Designing a minibinder against a bacterial ATPase-like protein

Target sequence: MSRIFDALENRDMDAKKAETAEQMLPQVETVLAYASGMEKEMNTLYQAITTALPDRQHRSVLFVGTRPSEGTSTIARELAKTASSELGKRVLLIDCEGRSCEEFAYQAVDASVRLEDILKDGETVDKVVCPVNGSSLSILPFYKWADSPAVRTSYNENGHGFWSALNQRFDLMIVDYPQEMLTNGAVMTSKVDGVIIVIEAEKTRWQVASSLKEKIIKNGGNILGVVFNKRRHYIPQFIYDRL

Starting binder sequence: MSKEEKEEIKILEILEEFVKSIKELAKENKNKGFDFFAFFFFIGQPLSSKLQSKLFDEIVKLKLKYLRSS

Here is the predicted structure of the unmutated complex.
């Protein structure tokens, strides 16, 4: 029987709980999933996001990793796939890294389109939102304009134009965000509902994760939680048969 | 007992609950290659920024230690 269960049975502890900060502390929910494929895990992740962001019709989450991109872009992509195809949600995947959208079939953005012009005017989000054929998933290939100083600075001017228009059109916006962008002007972390940190469990030291957390907080981000991405121990059938 | 001491005790209680959950899960999977995709989320308010930041660090330390030792 847990210490917490024993404490709840004590009437003196009940009185002290009413007088202490215990009633003011947040609840920490641990969600554990076992992978044999990504669909079940991504469904569970989606449910955790909705639980962490209650009472909303539109949710935006930003994924940022402690290492360059590989685990983070995979999680962002697979969540987008599951939320759109399995859960029937209208999903926008904002690809700031350039790795999460490459497998999807969609019409390329017209080469003449400049995102900085759209951000300033706030009118024509459709020019940069690319529907995936036969799906409720759409792509914003943000990486195409990520080097523009004007793009990086315009994001902070207000949230009523471009980003508000995007948010209203989708049930879930997912941002695949390289940590390098935390220091260079475009501060999406303060504009999304929540930030989720991705940690590659086999290689990442906790001090690296803590440093990333501090950067996100400094940039006004609301940290919802952490994804621990442990690599699957996969033994190819060829190798296994030789053991 | 000071406010800081009460908050530290509460953090320890949350961490004990978390470790217990991870140990139970590991026992259920002891005979397989242990491969999992795990996450936790902060739910509920209010929490001081200092306390939330400390809790983040402690949970990450524990989880990484547990994953690598298994």
């Amino acid at each position: 029987m847990s210490r917490i269960f024993d404490a709840l049975e004590n009437r003196d502890m009940d009185a002290k709980k009413a007088e202490t900060a215990e009633q003011m502390l947040p609840q920490v929910e641990t969600v554990l999933a076992y992978a044999s494929g990504m669909e079940k895990e991504m469904n569970t992740l989606y449910q955790a996001i909705t639980t962490a962001l209650p009472d909303r019709q539109h949710r935006s989450v930003l994924f940022v990793g402690t290492r360059p991109s590989e685990g983070t872009s995979t999680i962002a992509r697979e969540l987008a796939k599951t939320a759109s195809s399995e859960l029937g949600k209208r999903v926008l995947l904002i690809d700031c890294e350039g790795r999460s959208c490459e497998e999807f079939a969609y019409q390329a953005v017209d080469a003449s389109v400049r995102l900085e012009d759209i951000l300033k005017d706030g009118e024509t989000v459709d020019k940069v939102v690319c529907p995936v054929n036969g799906s409720s998933l759409s792509i914003l290939p943000f990486y195409k304009w990520a080097d523009s100083p004007a793009v990086r600075t315009s994001y902070n001017e207000n949230g009523h134009g471009f980003w508000s228009a995007l948010n209203q059109r989708f049930d879930l916006m997912i941002v695949d965000y390289p940590q390098e962008m935390l220091t260079n002007g475009a501060v999406m972390t303060s504009k999304v509902d929540g930030v989720i940190i991705v940690i590659e469990a086999e290689k990442t030291r906790w001090q690296v994760a803590s440093s990333l957390k501090e950067k996100i907080i400094k940039n006004g981000g609301n940290i919802l939680g952490v994804v621990f991405n442990k690599r699957r121990h996969y033994i190819p059938q060829f190798i296994y048969d030789r053991l | 007992m000071s406010k800081e001491e009460k908050e530290e005790i509460k953090i320890l209680e949350i961490l004990e609950e978390f470790v217990k959950s991870i140990k139970e899960l590991a026992k259920e999977n002891k005979n397989k290659g242990f491969d999992f995709f795990a996450f936790f989320f902060f739910i509920g308010q209010p929490l001081s920024s200092k306390l939330q930041s400390k809790l983040f660090d402690e949970i990450v330390k524990l989880k990484l230690k547990y994953l690598r030792s298994s």

The target is a chromosome-partitioning ATPase-like protein from a Deltaproteobacteria bacterium. The 70-residue binder lays a phenylalanine-rich strand along the target's strand at Leu224 to Phe228. Its second helix covers target Ile197, Ile199, Trp206 and Lys213, while its first helix meets the stretch from target Leu25 to Tyr34. All structures and effects on binding described here are computed predictions, not laboratory measurements.

1. Q: Could F34E with F41M boost the binder's predicted affinity for the target? A: Yes, it is predicted to boost binding. Binder Phe34, in a loop, only grazes the target, so glutamate there gives up little. On the binder's strand, Met41 keeps the old ring's contacts with target Ala48, Ile49, Ile196 and Leu224 as the pose shifts. A flexible hydrophobic chain may suit this pocket, though either substitution could be responsible. Both enter the current lead.

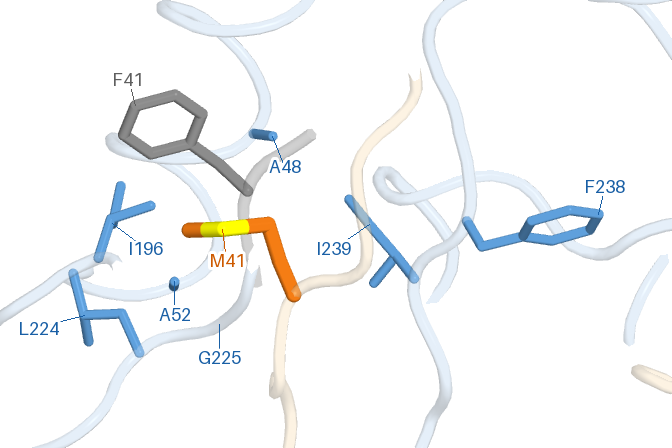
F41M near target Ala48, Ile196 and Leu224, with the old side chain in gray, the new one in orange and target residues in blue. Here and below, any dashes link polar atoms that lie close in one sampled model; the description keeps to bonds found in a majority of the models.

2. Q: Does the F37L and M41R variant retain less predicted affinity than the current lead? A: Yes, it is predicted to retain far less. Binder Leu37 keeps target Ile75 and Val227 but loses Met42. Arg41 leaves target Ile196 and Leu224 to form a salt bridge with Glu29, which probably cannot repay the lost hydrophobic packing. The lead stands.

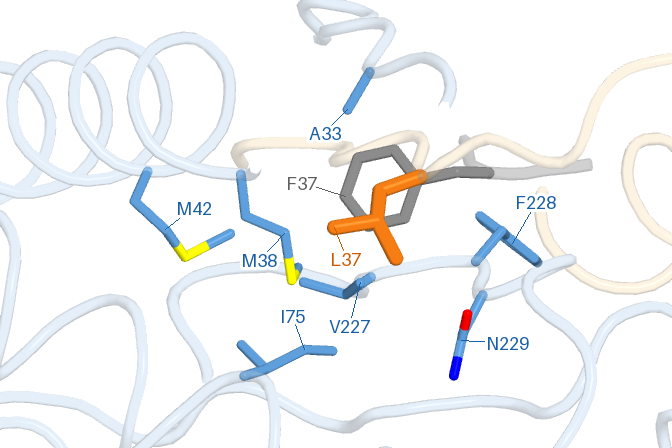
F37L among target Met42, Ile75 and Val227.

3. Q: Would the Q45L and K63A variant be expected to bind less well than the current lead? A: No, better binding is predicted. Binder loop residue 45 trades target Leu243 for light contact with Met24 and Pro26, and helical Ala63 still meets target Phe228 without lysine's charge. The pose shifts, and binder Phe37 gains a backbone hydrogen bond to target Ala33. Better strand pairing may explain the gain, and both substitutions are carried forward.

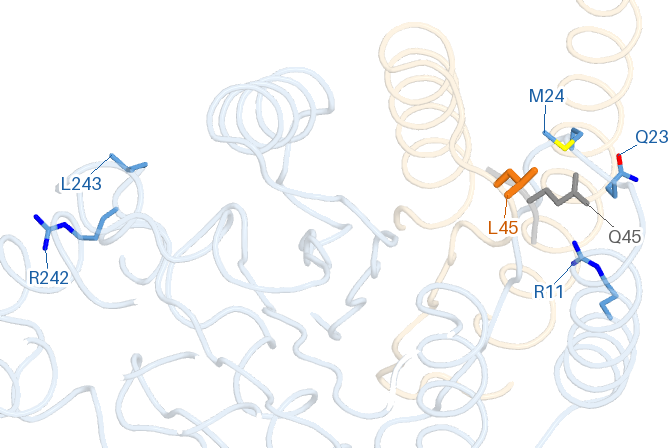
Q45L near target Met24 and Leu243.

4. Q: Would F42R with L45E disrupt predicted binding? A: Yes, predicted binding is severely disrupted, and the binder has no reliable placement. In the lead, binder Phe42 rests against target Val28, Leu224 and Gly225, and Leu45 brushes Met24 and Pro26. Charges plausibly suit these nonpolar surroundings poorly. Neither substitution is kept.

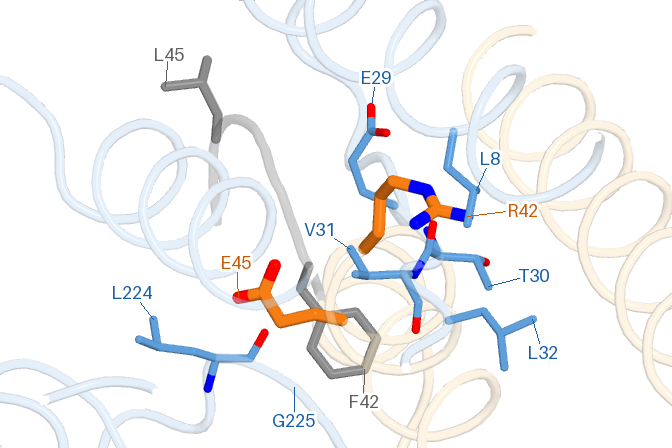
F42R and L45E laid onto the earlier pose, with target Leu8, Leu224 and Gly225.

5. Q: Could L55E with A63V boost predicted affinity? A: No, it is predicted to reduce binding. Binder residue 55, on the second helix, hardly reaches the target in either form, and Val63 meets target Phe228 as alanine does. These contacts do not explain the drop, although valine and its branched side chain generally suit helices less than alanine. The lead is unchanged.

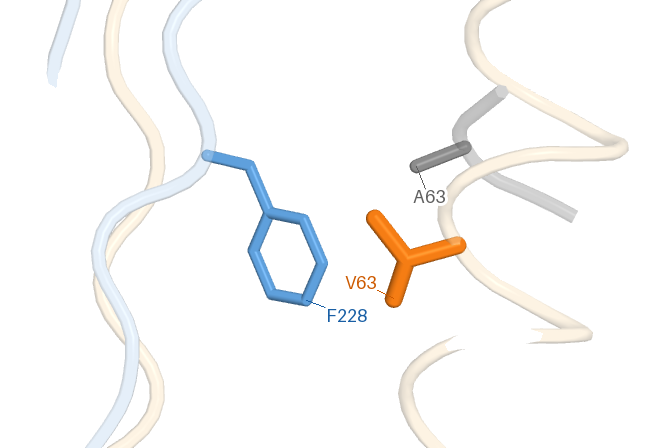
A63V beside target Phe228.

6. Q: Does the I43Y and V60K variant retain less computed affinity than the current lead? A: Yes, much less is expected. At the end of the binder's strand, Tyr43 adds a hydrogen bond to target Glu29 but loses Ala48. Lys60 abandons valine's packing against target Ile199, Trp206 and Phe228 for a hydrogen bond to Ser210. Vacating that hydrophobic patch is the likelier cost, and the design is dropped.

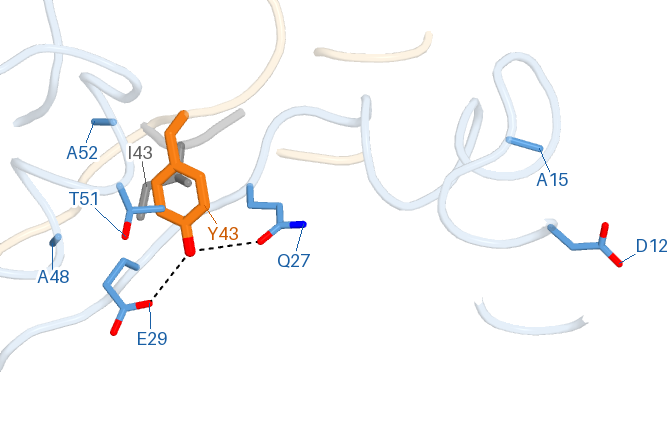
I43Y near target Gln27, Glu29 and Thr51.

7. Q: Would the I14V and F56D variant be expected to bind less well than the current lead? A: Yes, far weaker binding is predicted, with no dependable docking. I14V merely trims a first-helix side chain that touches target Val28. F56D puts a small charged group where a ring fits against target Ile197, Ala209, Ile223 and Val226, probably the greater disturbance. The lead stands.

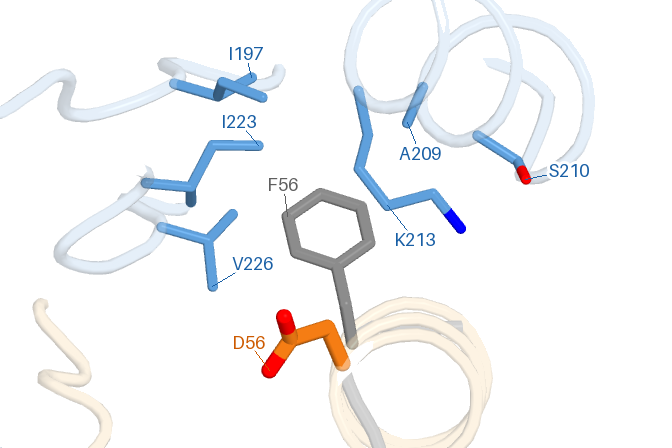
F56D laid onto the earlier pose, among target Ile197, Lys213 and Val226.

8. Q: Would K32E with S69V disrupt modelled binding? A: No, predicted binding looks undisturbed. Binder residue 32, at the end of the first helix, lets go of target Tyr34, and Val69 loses serine's hydrogen bonds to target Glu202 and Lys230. These peripheral contacts appear dispensable, but the design does not replace the lead.

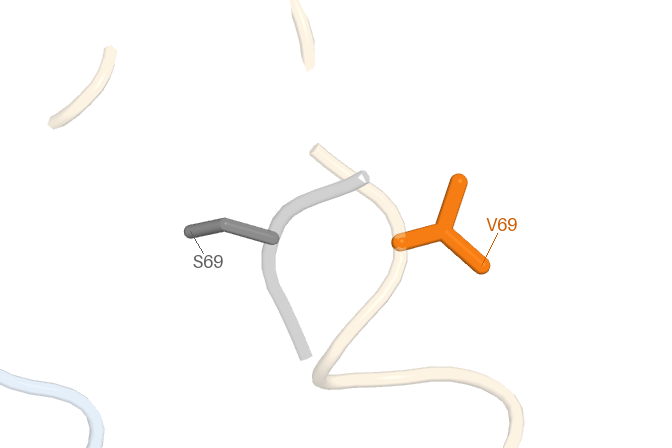
S69V with the old binder laid onto the new pose and no target residue close enough to be drawn.

9. Q: Could E28D with F37Y boost predicted affinity? A: No, binding is expected to stay level. Binder residue 28 only skims target Tyr34 either way. Tyr37 preserves the backbone bond to target Ala33 and the packing against Met38, Thr74, Ile75 and Val227, so the pocket seems to accept the extra hydroxyl. The lead is unchanged.

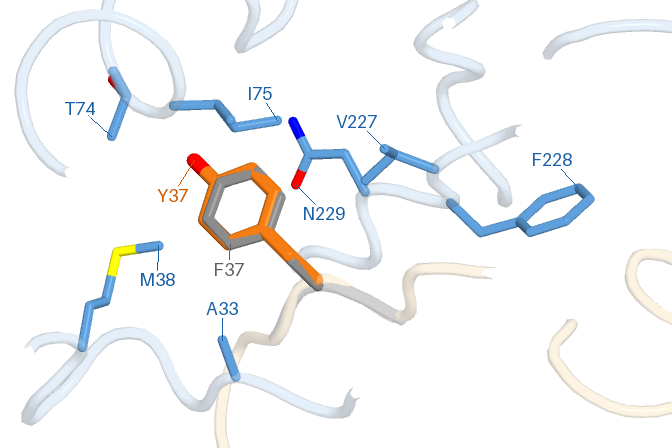
F37Y among target Met38, Thr74, Ile75 and Val227.

10. Q: Does the F37I and S53D variant retain less computed affinity than the current lead? A: No, it is predicted to retain about the same. Binder Ile37 reaches only target Ala33 and Met38. Asp53, on the second helix, loses serine's hydrogen bond to target Glu214 but forms a salt bridge with Lys213. That charge pair may offset the reduced packing, or the ring may not be essential. Neither substitution is kept.

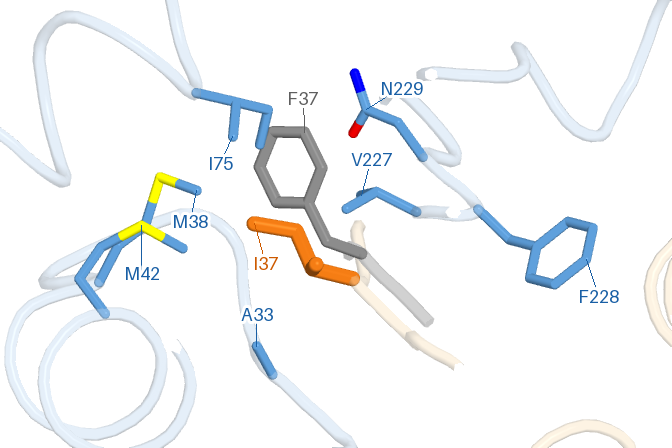
F37I near target Ala33, Met38 and Ile75.

11. Q: Would the E28R and A63L variant be expected to bind less well than the current lead? A: No, comparable binding is predicted. Binder residue 28 stays at the fringe of target Tyr34 despite its reversed charge. Leu63 meets target Phe228 just as alanine does, suggesting that bulk here is tolerated but buys little. The lead stands.

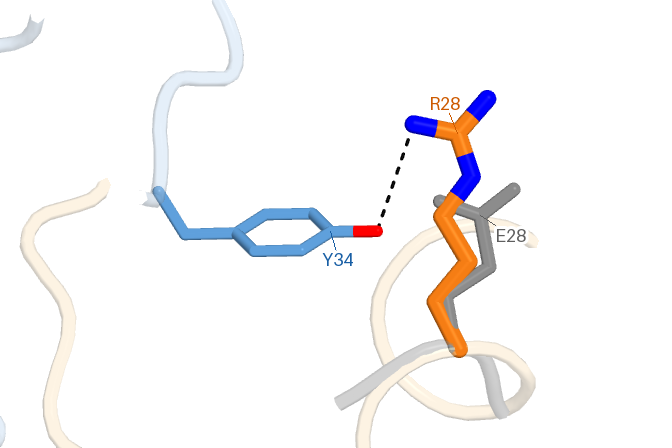
E28R near target Tyr34, with the old binder laid onto the new pose.

12. Q: Would L25V with A38Y disrupt modelled binding? A: No, it is predicted to enhance binding. Binder Val25 keeps leucine's contact with target Leu32. Where Ala38 offers only a backbone bond to target Phe228, Tyr38 also lies against Thr30, Val31, Leu32 and Phe228 and hydrogen-bonds to Thr30. Filling this space is the probable benefit, though the two substitutions are not tested apart. Both enter the current lead.

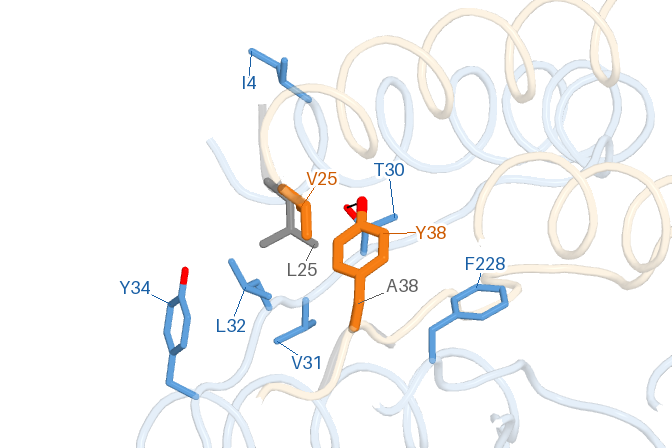
A38Y and L25V near target Thr30, Val31, Leu32 and Phe228.

13. Q: Could F37L with R68N boost computed affinity? A: No, it is expected to reduce binding. Binder Leu37 loses target Thr74, Val227 and the backbone bond to Ala33. Near the end of the second helix, Arg68 hydrogen-bonds to the backbone of target Ala201, Glu202 and Thr204, whereas the shorter asparagine reaches only Ala201. Either loss could matter, and the design is dropped.

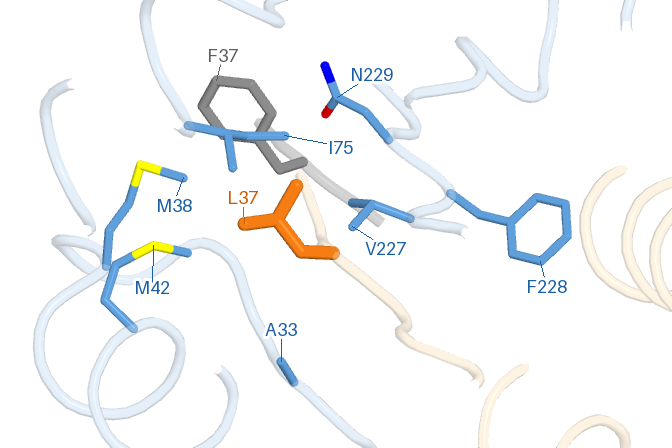
F37L near target Met38, Ile75 and Asn229.

14. Q: Does the L45M and S53V variant retain less predicted affinity than the current lead? A: Yes, it is computed to retain far less. Binder Met45 leaves target Met24, and Val53 cannot make serine's side-chain hydrogen bonds to target Lys213 and Glu214. The pose shifts, and binder Phe36 loses its backbone bond to target Lys230. Since aspartate is tolerated at 53, polarity may be what counts there. The lead stands.

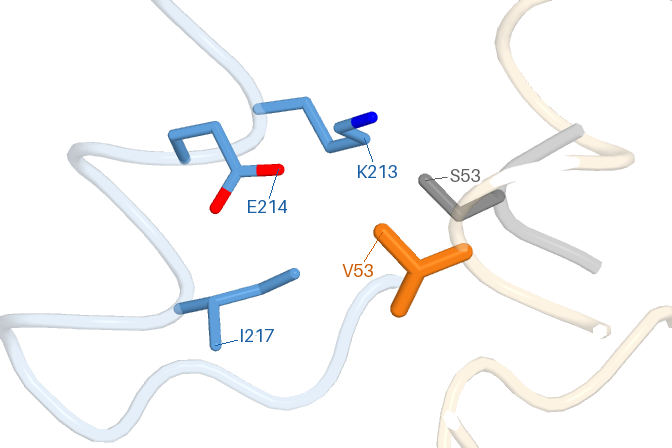
S53V beside target Lys213, Glu214 and Ile217.

15. Q: Would the N29E and D57W variant be expected to bind less well than the current lead? A: Yes, much weaker binding is predicted. Binder Glu29, on the first helix, gains a salt bridge to target Arg232. Trp57 adds packing against target Ile223 and Val226 but forfeits aspartate's hydrogen bond to Ser210 and salt bridge to Lys213. The pose shifts, so the new contacts probably come at the expense of the overall fit. Neither substitution is kept.

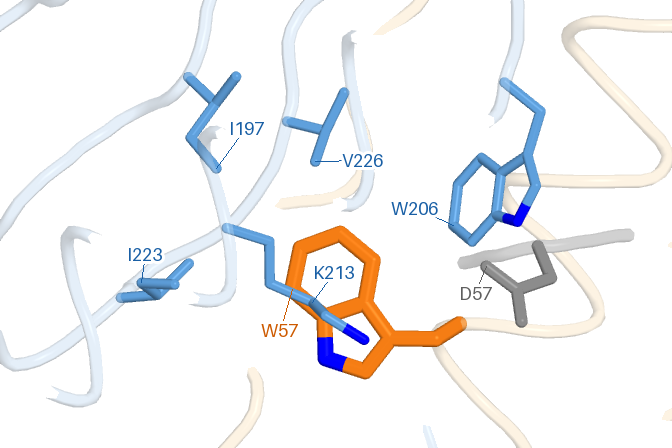
D57W near target Trp206, Lys213 and Val226, with the old binder laid onto the new pose.

16. Q: Would F37V with L47M disrupt modelled binding? A: Yes, predicted binding weakens. Binder Val37 touches target Ala33, Met38 and Ile75 but loses Thr74, Val227 and Asn229. In the binder's loop, Met47 no longer holds target Pro26. Isoleucine at 37 also packs less yet holds level in its pairing, so size alone may not explain this. The lead is unchanged.

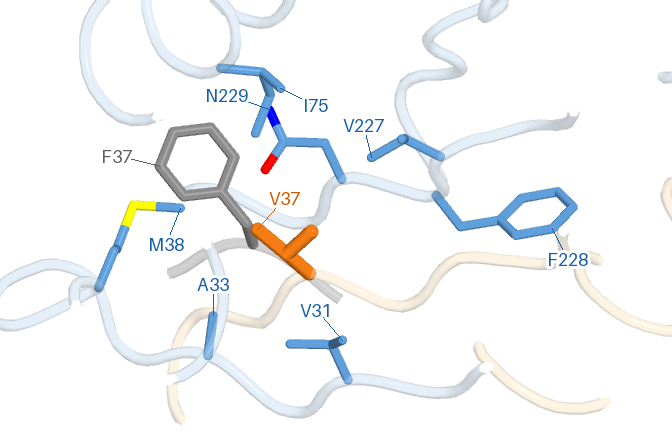
F37V near target Ala33, Met38 and Ile75.

17. Q: Could F37Q with F56D boost computed affinity? A: No, it is predicted to reduce binding sharply, and no credible complex emerges. Polar groups replace the binder's rings against target Ile75 and Val227 and against Ile197 and Val226. F56D accompanies the same collapse in design 7, so glutamine's share is unclear. The design is dropped.

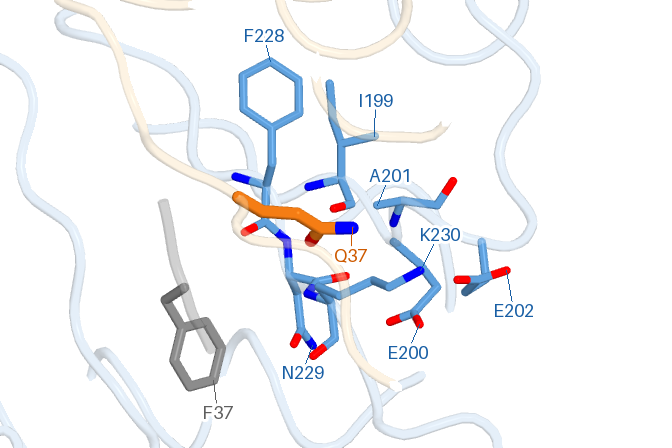
F37Q laid onto the earlier pose, with target Phe228, Asn229 and Lys230.

18. Q: Does the F56Q and S70A variant retain less predicted affinity than the current lead? A: Yes, it is expected to retain less. Binder Gln56 keeps only target Lys213, losing Ile197, Ala209 and Val226, and the pose shifts. Terminal Ala70 gives up just a faint contact with target Lys230. Neutral glutamine appears less damaging than aspartate at 56, but neither seems to replace the ring. The lead stands.

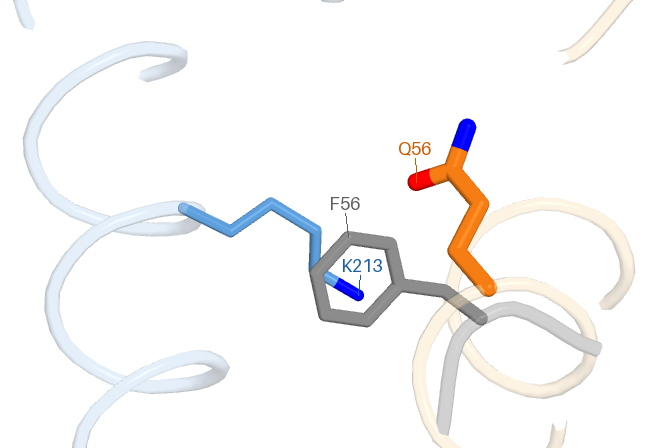
F56Q beside target Lys213, with the old binder laid onto the new pose.

The best overall is design 12, which carries L25V, F34E, A38Y, F41M, Q45L and K63A. It is predicted to bind far better than the starting binder, with a confidently modelled interface.

Final binder sequence: MSKEEKEEIKILEILEEFVKSIKEVAKENKNKGEDFFYFFMFIGLPLSSKLQSKLFDEIVKLALKYLRSS

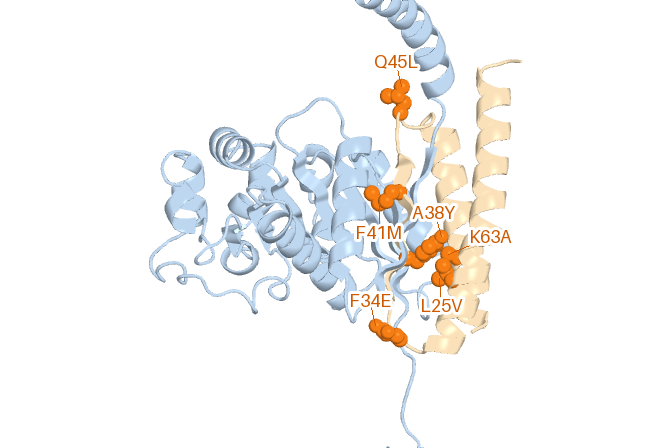
The final complex, with the target in pale blue, the binder in pale orange and side chains that differ from the start as orange spheres.

What does this target want? The predictions favor a hydrophobic binder strand, spanning residues 36 to 43, paired on one side with target Gln27 to Ala33 and on the other with Leu224 to Lys230. They favor tyrosine at binder position 38, methionine at 41 and phenylalanine at 42. At 37, phenylalanine or tyrosine is safest, while smaller hydrophobic residues give mixed results.

On the binder's second helix, they favor Phe56 and Val60 against the patch formed by target Ile197, Ile199, Val226 and Phe228, with alanine sufficient at 63. Beside that patch they favor polar partners for target Ser210 and Lys213, namely Asp57 and serine or aspartate at 53, and farther along, Arg68 reaching the target's backbone. Binder positions 28, 32 and 69 look permissive.

Because substitutions come in pairs, each preference is an inference. Still, the predictions argue against charges at binder positions 41, 42, 56 and 60, and against hydrophobic replacements at 53 and 57.